# Fitting a nanobody to a bacterial thioesterase

Let us begin with a leucine. It lay on a strand of our target, a bacterial thioesterase, offering a patch of hydrocarbon on a surface otherwise rich in charged side chains. Across it sat a nanobody, whose sequence a script varied. All the structures and binding effects here, however believable, were computed rather than measured.

The target sequence: MFNSKVTIKSLNKLRNNMVGHVGIEFLEVSEGFIKASMPVDERTTQPFGLLHGGASVVLAETLCSVGALLHIDQEDQVAVGQEINANHIKSVKNGLVYGEAKAIHMGKKTHVWETRIVDEENQLICISRMTVAIITKKK

The starting nanobody: QVQLQESGGGLVQAGGSLRLSCAASGNDFSKYSAGWYRQAPGKEREFVAAITRDGGPYYADSVKGRFTISRDNAKNTVYLQMNSLKPEDTAVYYCASGGLKYWGQGTQVTVSS

Predicted complex (target, then binder):
Amino acid sequence: MFNSKVTIKSLNKLRNNMVGHVGIEFLEVSEGFIKASMPVDERTTQPFGLLHGGASVVLAETLCSVGALLHIDQEDQVAVGQEINANHIKSVKNGLVYGEAKAIHMGKKTHVWETRIVDEENQLICISRMTVAIITKKK
Amino acid sequence: QVQLQESGGGLVQAGGSLRLSCAASGNDFSKYSAGWYRQAPGKEREFVAAITRDGGPYYADSVKGRFTISRDNAKNTVYLQMNSLKPEDTAVYYCASGGLKYWGQGTQVTVSS
């Protein structure tokens, strides 16, 4: 069940880690949907100044993991990334990129989430799919 | 729901300056990144500048060093200071927020030679 008490303000307070380090900002969250931006700068670029494909995967991983976490019983369960794939469509050299993750499947033991990442001109730069394992905590 | 309104466009000679403003209403604008985009006749909309909620600015190569994006969160307003304007800067300038979700109606900037 989606935790409707969560706000983007509260999500953006929990960025004292890789998420904050690469500059990810959450923009919207709702049932089965989560959106964020990530800058294209020294933290996220490869040596010649283009957005690193791995940085796009960090954004997708973050969106899908947080999205899954917000749809489970966090008292009794954890969400753990199991597999992620990505196809990099277009390079980006400046501005922000925007990722939207949508739940494709939310089962008892697995979630599947799809992330689309676009540049400042709304052009697709990455498409990603992630499987998230839902694991019951031991007592 | 965010509503955005641009202002400050107009006619200016090459080498001149303009300051665009984007005022937001509805939600707390300070929680979002915002940006400026432009579209010249017969061309696709292109990125000009963006600013994160913490104030980090980002620019397209074509305007870097000439344009400055800033924000005043108390006024729910984002600015674009445009200096050393060139005829190729002529376009309708749009403000956007919410990750390209919310858009203003645009303000015309015309730079004469």

Numbering runs sequentially along each chain, not by an antibody scheme. Our leucine, target L96, met binder A50 and Y58 from CDR2, the second of the three binding loops. CDR1 lay near target I8 and L27, while CDR3 reached target E28, K35 and E120. Each variant was compared with the parent sequence, meaning the best design up to that point.

## K31D, R53S and L100H

The first variant, with a substitution in each loop, ranked higher and became the parent sequence. In CDR1, D31 grazed target I8 and K9, where lysine had rested on I8. In CDR2, S53 removed a positive charge near target R15 and added a hydrogen bond to target E25. In CDR3, H100 gave up target N122 but kept Y98 and E120, now hydrogen-bonding to the latter. Better polar matching may have helped, though no substitution could be credited alone.

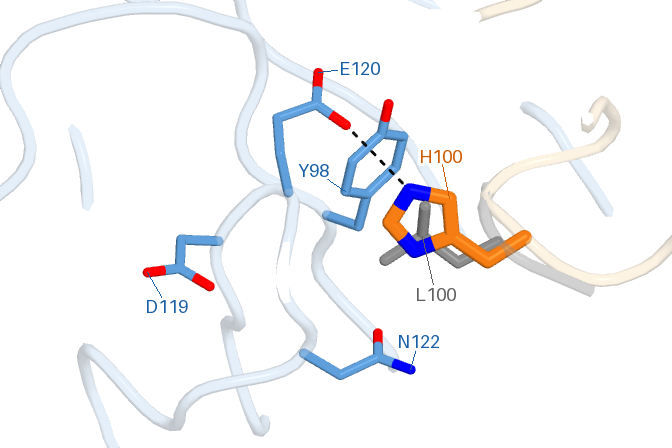
L100H beside target Y98, D119, E120 and N122, with the old side chain gray, the new one orange and target residues blue. Dashes in these pictures mark polar contacts in a single prediction; the text goes by what most predictions agree on, which may be fewer bonds.

## D28Y, A50N and Y58K

This combination ranked lower. Binder Y58 had lain against target P39, D41, G95 and L96, hydrogen-bonding to D41 and R43. Lysine formed a salt bridge with D41, but lost P39 and L96 and brought its positive charge near R43, plausibly a poor trade. Binder N50 still met L96, while Y28 in CDR1 only brushed target K9.

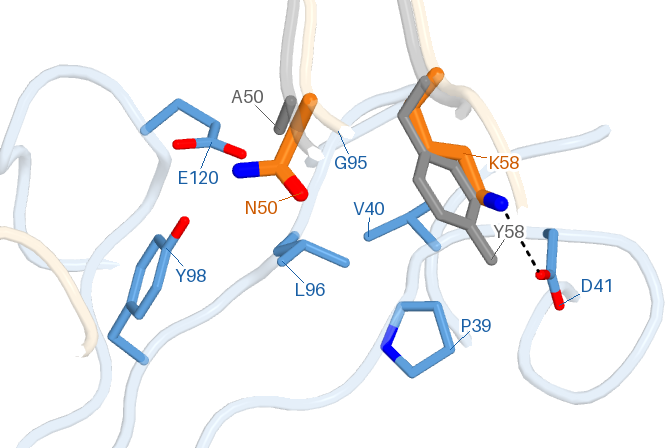
Y58K and A50N with target P39, D41, G95 and L96.

## G99S

Serine at this CDR3 position ranked lower. Its backbone still bonded to target K35, but binder G98 lost its own bond there, and binder H100 left target E120 while gaining a hydrogen bond to target Y98. Even a small side chain apparently disturbed the loop.

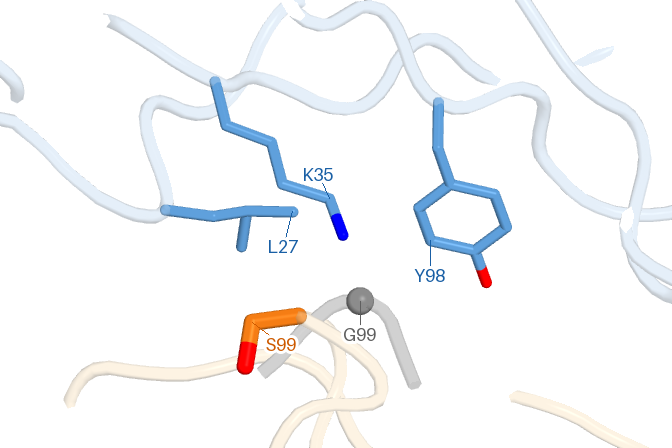
G99S near target L27, K35 and Y98.

## A50L, T52S and Y58A

Together, these CDR2 substitutions ranked far lower. All three original residues had touched target L96. The variant could not be placed reliably, so there were no new contacts to interpret. Losing the tyrosine ring or crowding position 50 were possible causes.

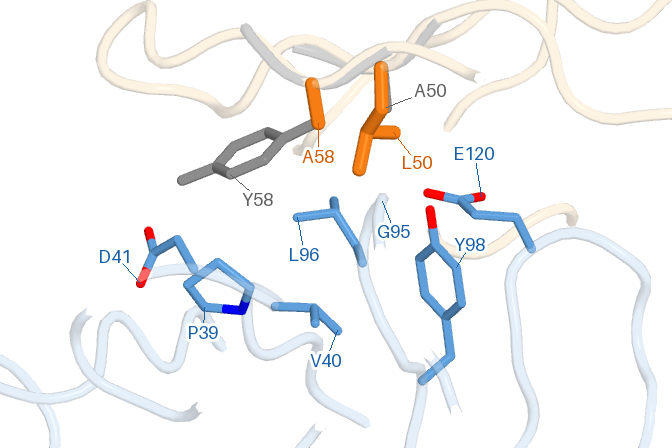
Y58A and A50L, overlaid on the parent's pose, near target P39, D41, G95 and L96.

## D54G

With glycine here in CDR2, the design ranked higher, and the substitution was carried forward. Binder D54 had held a negative charge close to target E25, which glycine hardly touched. Relief of that repulsion was a likely explanation, so a gain did not require a new bond.

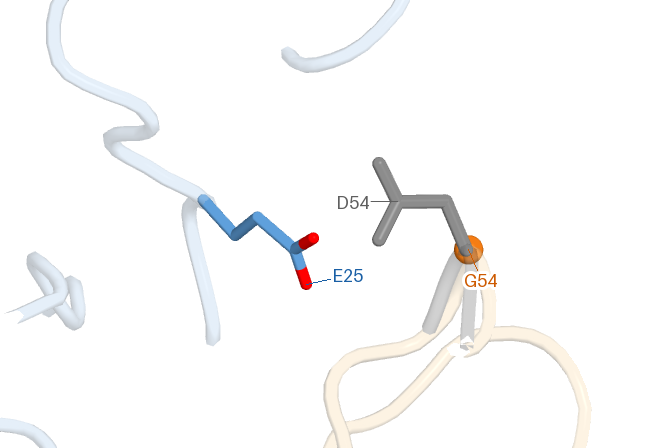
D54G beside target E25.

## Y32D

Replacing this CDR1 tyrosine left the variant ranked lower. The ring had rested against target I8, whereas aspartate only skimmed target L27. A short, charged side chain was probably a poor partner for these hydrophobic residues.

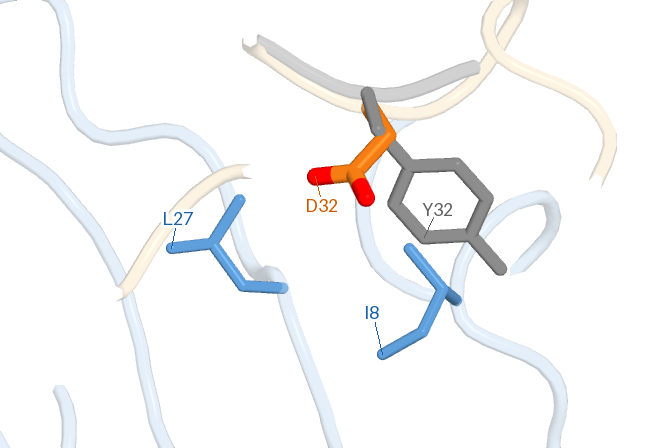
Y32D with target I8 and L27.

## S33T

Threonine ranked about level with serine and was not kept. Binder S33, in CDR1, had made glancing contact with target L27, S37 and L96. With its extra methyl group, threonine settled against L96, apparently too modest a change to matter.

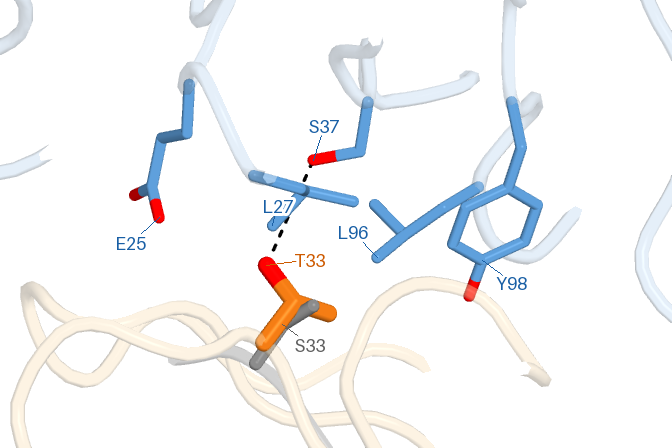
S33T among target L27, S37 and L96.

## G99L

The leucine variant ranked far lower. It kept glycine's backbone bond to target K35 and even added packing against target L27 and E28. Next door, however, binder H100 lost both its hydrogen bond and its packing with target E120. The added contact seemed to come at the expense of the loop's overall fit.

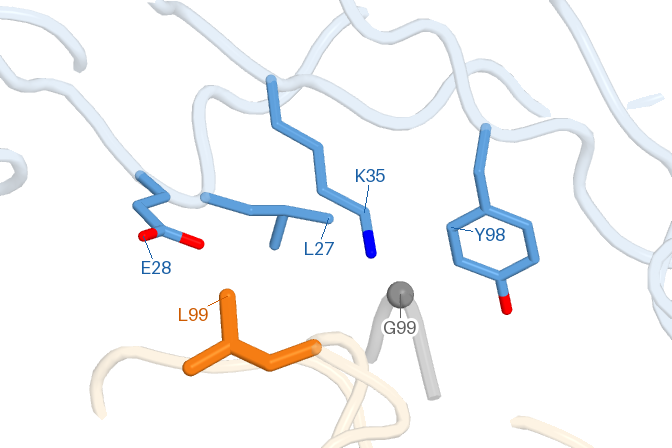
G99L with target L27, E28, K35 and Y98.

## G54L

Leucine at position 54 ranked lower than glycine. It reached target R15 and G23, but binder S53 lost its backbone bond to target E25, and framework F47 no longer packed against target E121. Since glycine had also outranked aspartate, small size or backbone freedom may have mattered here alongside charge.

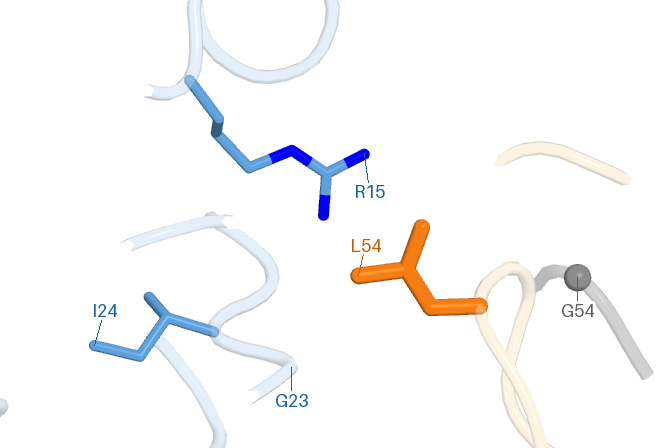
G54L beside target R15, G23 and I24.

## Y32N, S53I and G99S

This trio ranked lower. Binder N32 retained only a trace of tyrosine's contact with target I8, and I53 exchanged serine's side-chain hydrogen bond to target E25 for packing. As with G99S alone, binder H100 let go of target E120. New hydrogen bonds from binder G54 to target E25 and binder D61 to target N94 evidently did not compensate.

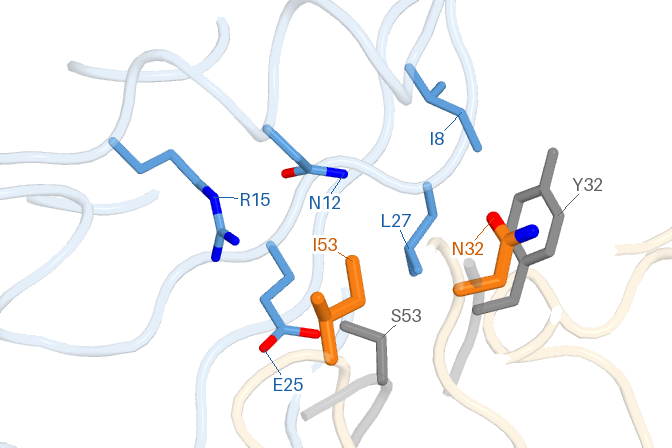
S53I and Y32N near target I8, E25 and L27.

## S53R, Y58H and H100A

Here the variant ranked far lower. Binder R53 again approached the positive target R15. H58 preserved tyrosine's packing partners but not its hydrogen bonds to target D41 and R43, while A100 had no lasting contact where histidine had met target Y98 and E120. Several regions changed at once, so the blame could not be divided.

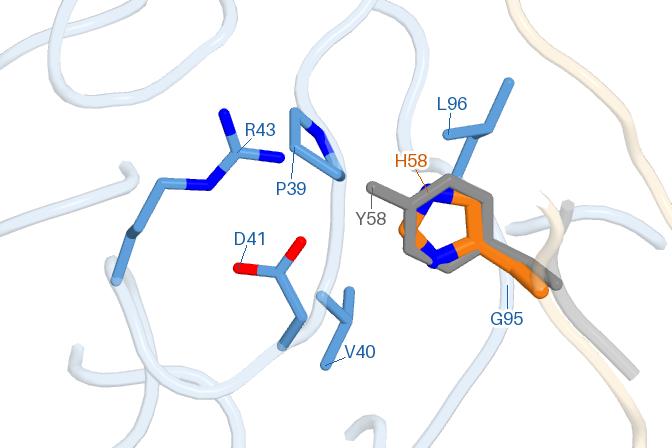
Y58H with target P39, D41, R43, G95 and L96.

## S53R, H100L and K101E

These substitutions ranked lower than the parent sequence. In CDR3, L100 packed against target Y98, E120 and N122 but could not supply histidine's hydrogen bond. Reversing the charge at binder position 101 broke the salt bridge to target E28, leaving only a faint contact with K35. With R53 also near target R15, the polar match was probably poorer overall.

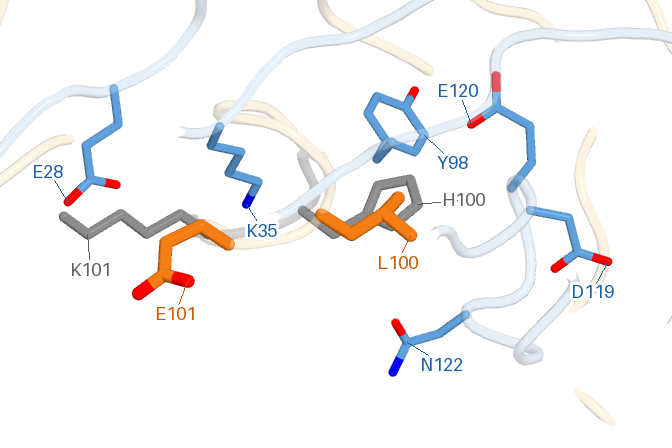
H100L and K101E beside target E28, K35, Y98 and E120.

## S33P

Proline ranked higher and entered the parent sequence. Where serine had merely brushed the surface, its ring nestled against both target L27 and L96. Threonine had engaged L96 alone without benefit, so bridging the two leucines may have made the difference. Proline could also have steadied CDR1 by restricting its backbone.

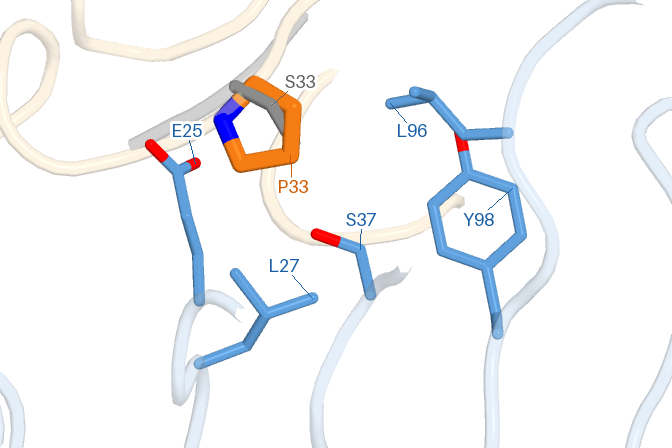
S33P among target L27, S37 and L96.

## D31K, S53R and H100L

Restoring these starting residues gave a variant that ranked lower. Binder D31 had by now settled against target K9, whereas lysine only grazed I8. L100 lost histidine's hydrogen bonds to the side chain and backbone of target E120. R53 gained a salt bridge with target E25 but sat near R15. The result supported the first set of substitutions, again only as a group.

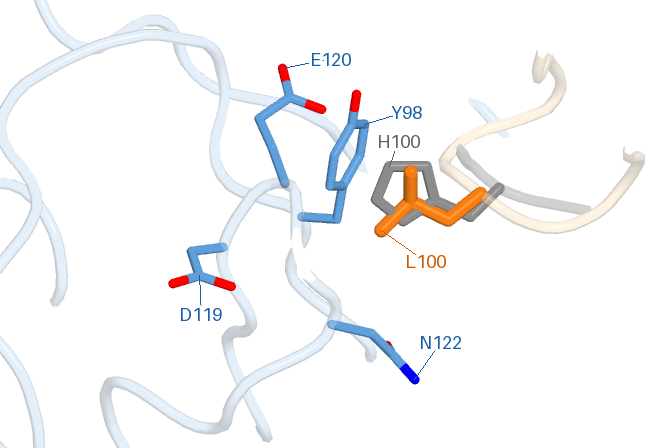
H100L with target Y98, D119, E120 and N122.

## G99I

Isoleucine ranked lower than glycine. It lay against target L27 and K35 and kept its backbone bond, but binder G98 lost its bond to K35, and binder K101 its salt bridge to target E28. Like serine and leucine, it cost neighboring residues their contacts, suggesting that the loop's shape relied on glycine.

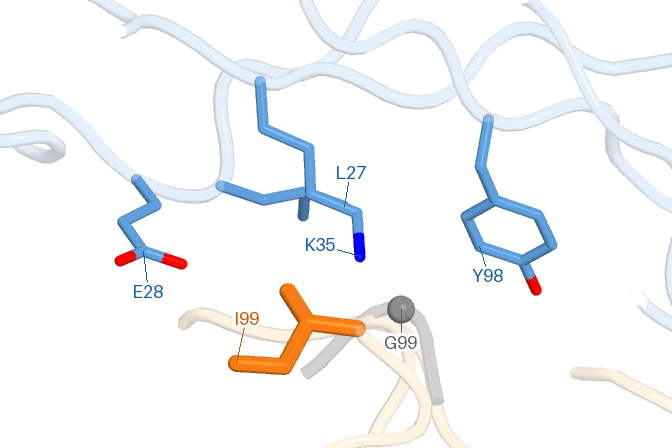
G99I near target L27, E28, K35 and Y98.

## Y58G, Y59R and H100F

The resulting design ranked far lower. Binder Y58's broad footprint shrank to a light touch on target G95, although R59 gained a backbone bond to target N94. F100 packed against target Y98, E120 and N122 without histidine's hydrogen bonds. In CDR1, D31 left target K9 as Y32 regained I8. Removing the tyrosine was probably costly, though its effect was not isolated.

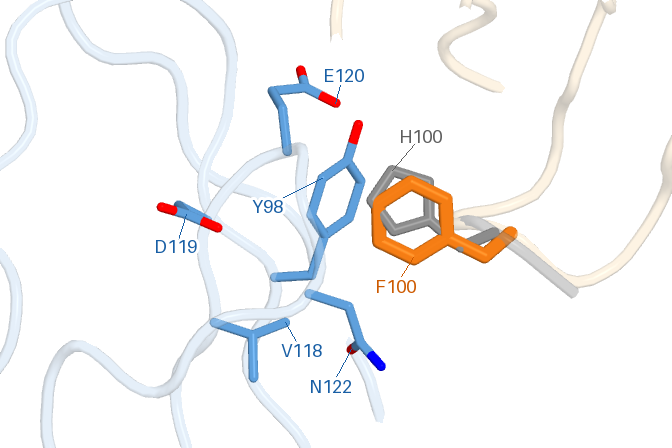
H100F beside target Y98, E120 and N122.

## S53R, H100L and K101E with P33 present

On the proline-containing parent sequence, this combination again ranked lower. The hydrogen bonds from position 100 to target E120 and the salt bridge to target E28 disappeared, and R53, close to target R15, now made no hydrogen bond to E25. Added packing between binder T52 and target L96 was apparently not enough.

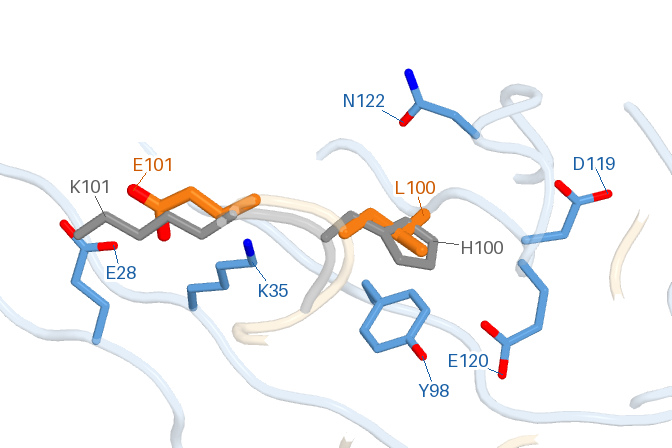
H100L and K101E with target E28, K35, Y98 and E120.

## D31K, P33T and S53R

This variant ranked far lower. Binder K31 lost aspartate's contact with target K9, T33 held target L96 but not L27, and R53 returned to the vicinity of target R15. Framework F47 also stopped packing against target E121. Because H100 was retained, the result suggested that the CDR1 and CDR2 choices collectively mattered in their own right.

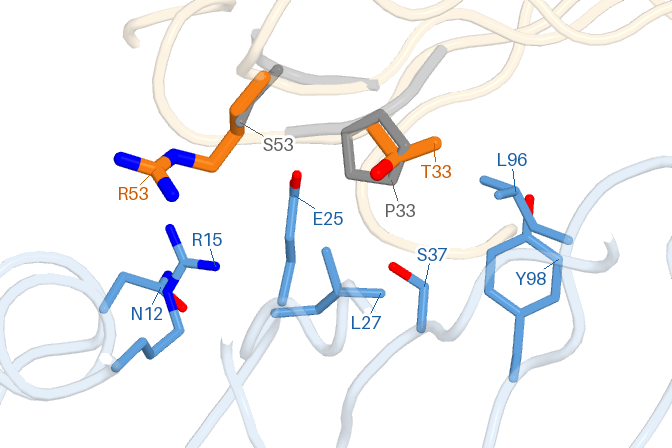
P33T and S53R near target N12, R15, E25, L27 and L96.

## K31D, S33P, R53S, D54G and L100H together

The best design overall carried these five substitutions. It ranked far higher than the starting nanobody, and its interface was predicted with confidence.

Its sequence: QVQLQESGGGLVQAGGSLRLSCAASGNDFSDYPAGWYRQAPGKEREFVAAITSGGGPYYADSVKGRFTISRDNAKNTVYLQMNSLKPEDTAVYYCASGGHKYWGQGTQVTVSS

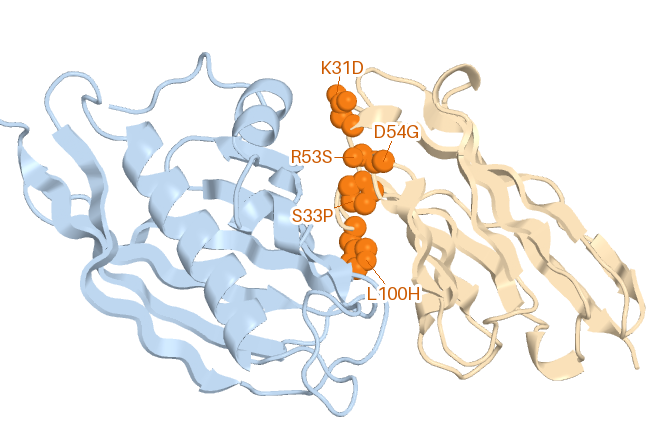
The whole final complex, with the target pale blue, the binder pale orange and side chains that differ from the start as orange spheres.

So what did this target want from a binder? Around target L27 and L96, the predictions favored nonpolar packing from binder Y32, P33 and A50. They favored Y58, which combined a broad ring with hydrogen bonds to target D41 and R43, although it was only ever replaced alongside other residues. Near target E25, they favored a small hydrogen-bonding serine at 53 and glycine at 54, and near target K9, aspartate at 31.

In CDR3, the preferred arrangement had the backbones of G98 and G99 bonded to target K35, a ring capable of hydrogen bonding at 100 for target E120, and a positive charge at 101 for target E28. Framework Y37 and F47 also met E120, and D61 paired with target K93, but these positions were never varied.

The predictions argued against like charges beside target R15, E25 or E28, against giving up the tyrosines at 32 and 58, and against every side chain tried at 99. They favored added packing where it left the surrounding hydrogen bonds and salt bridges intact.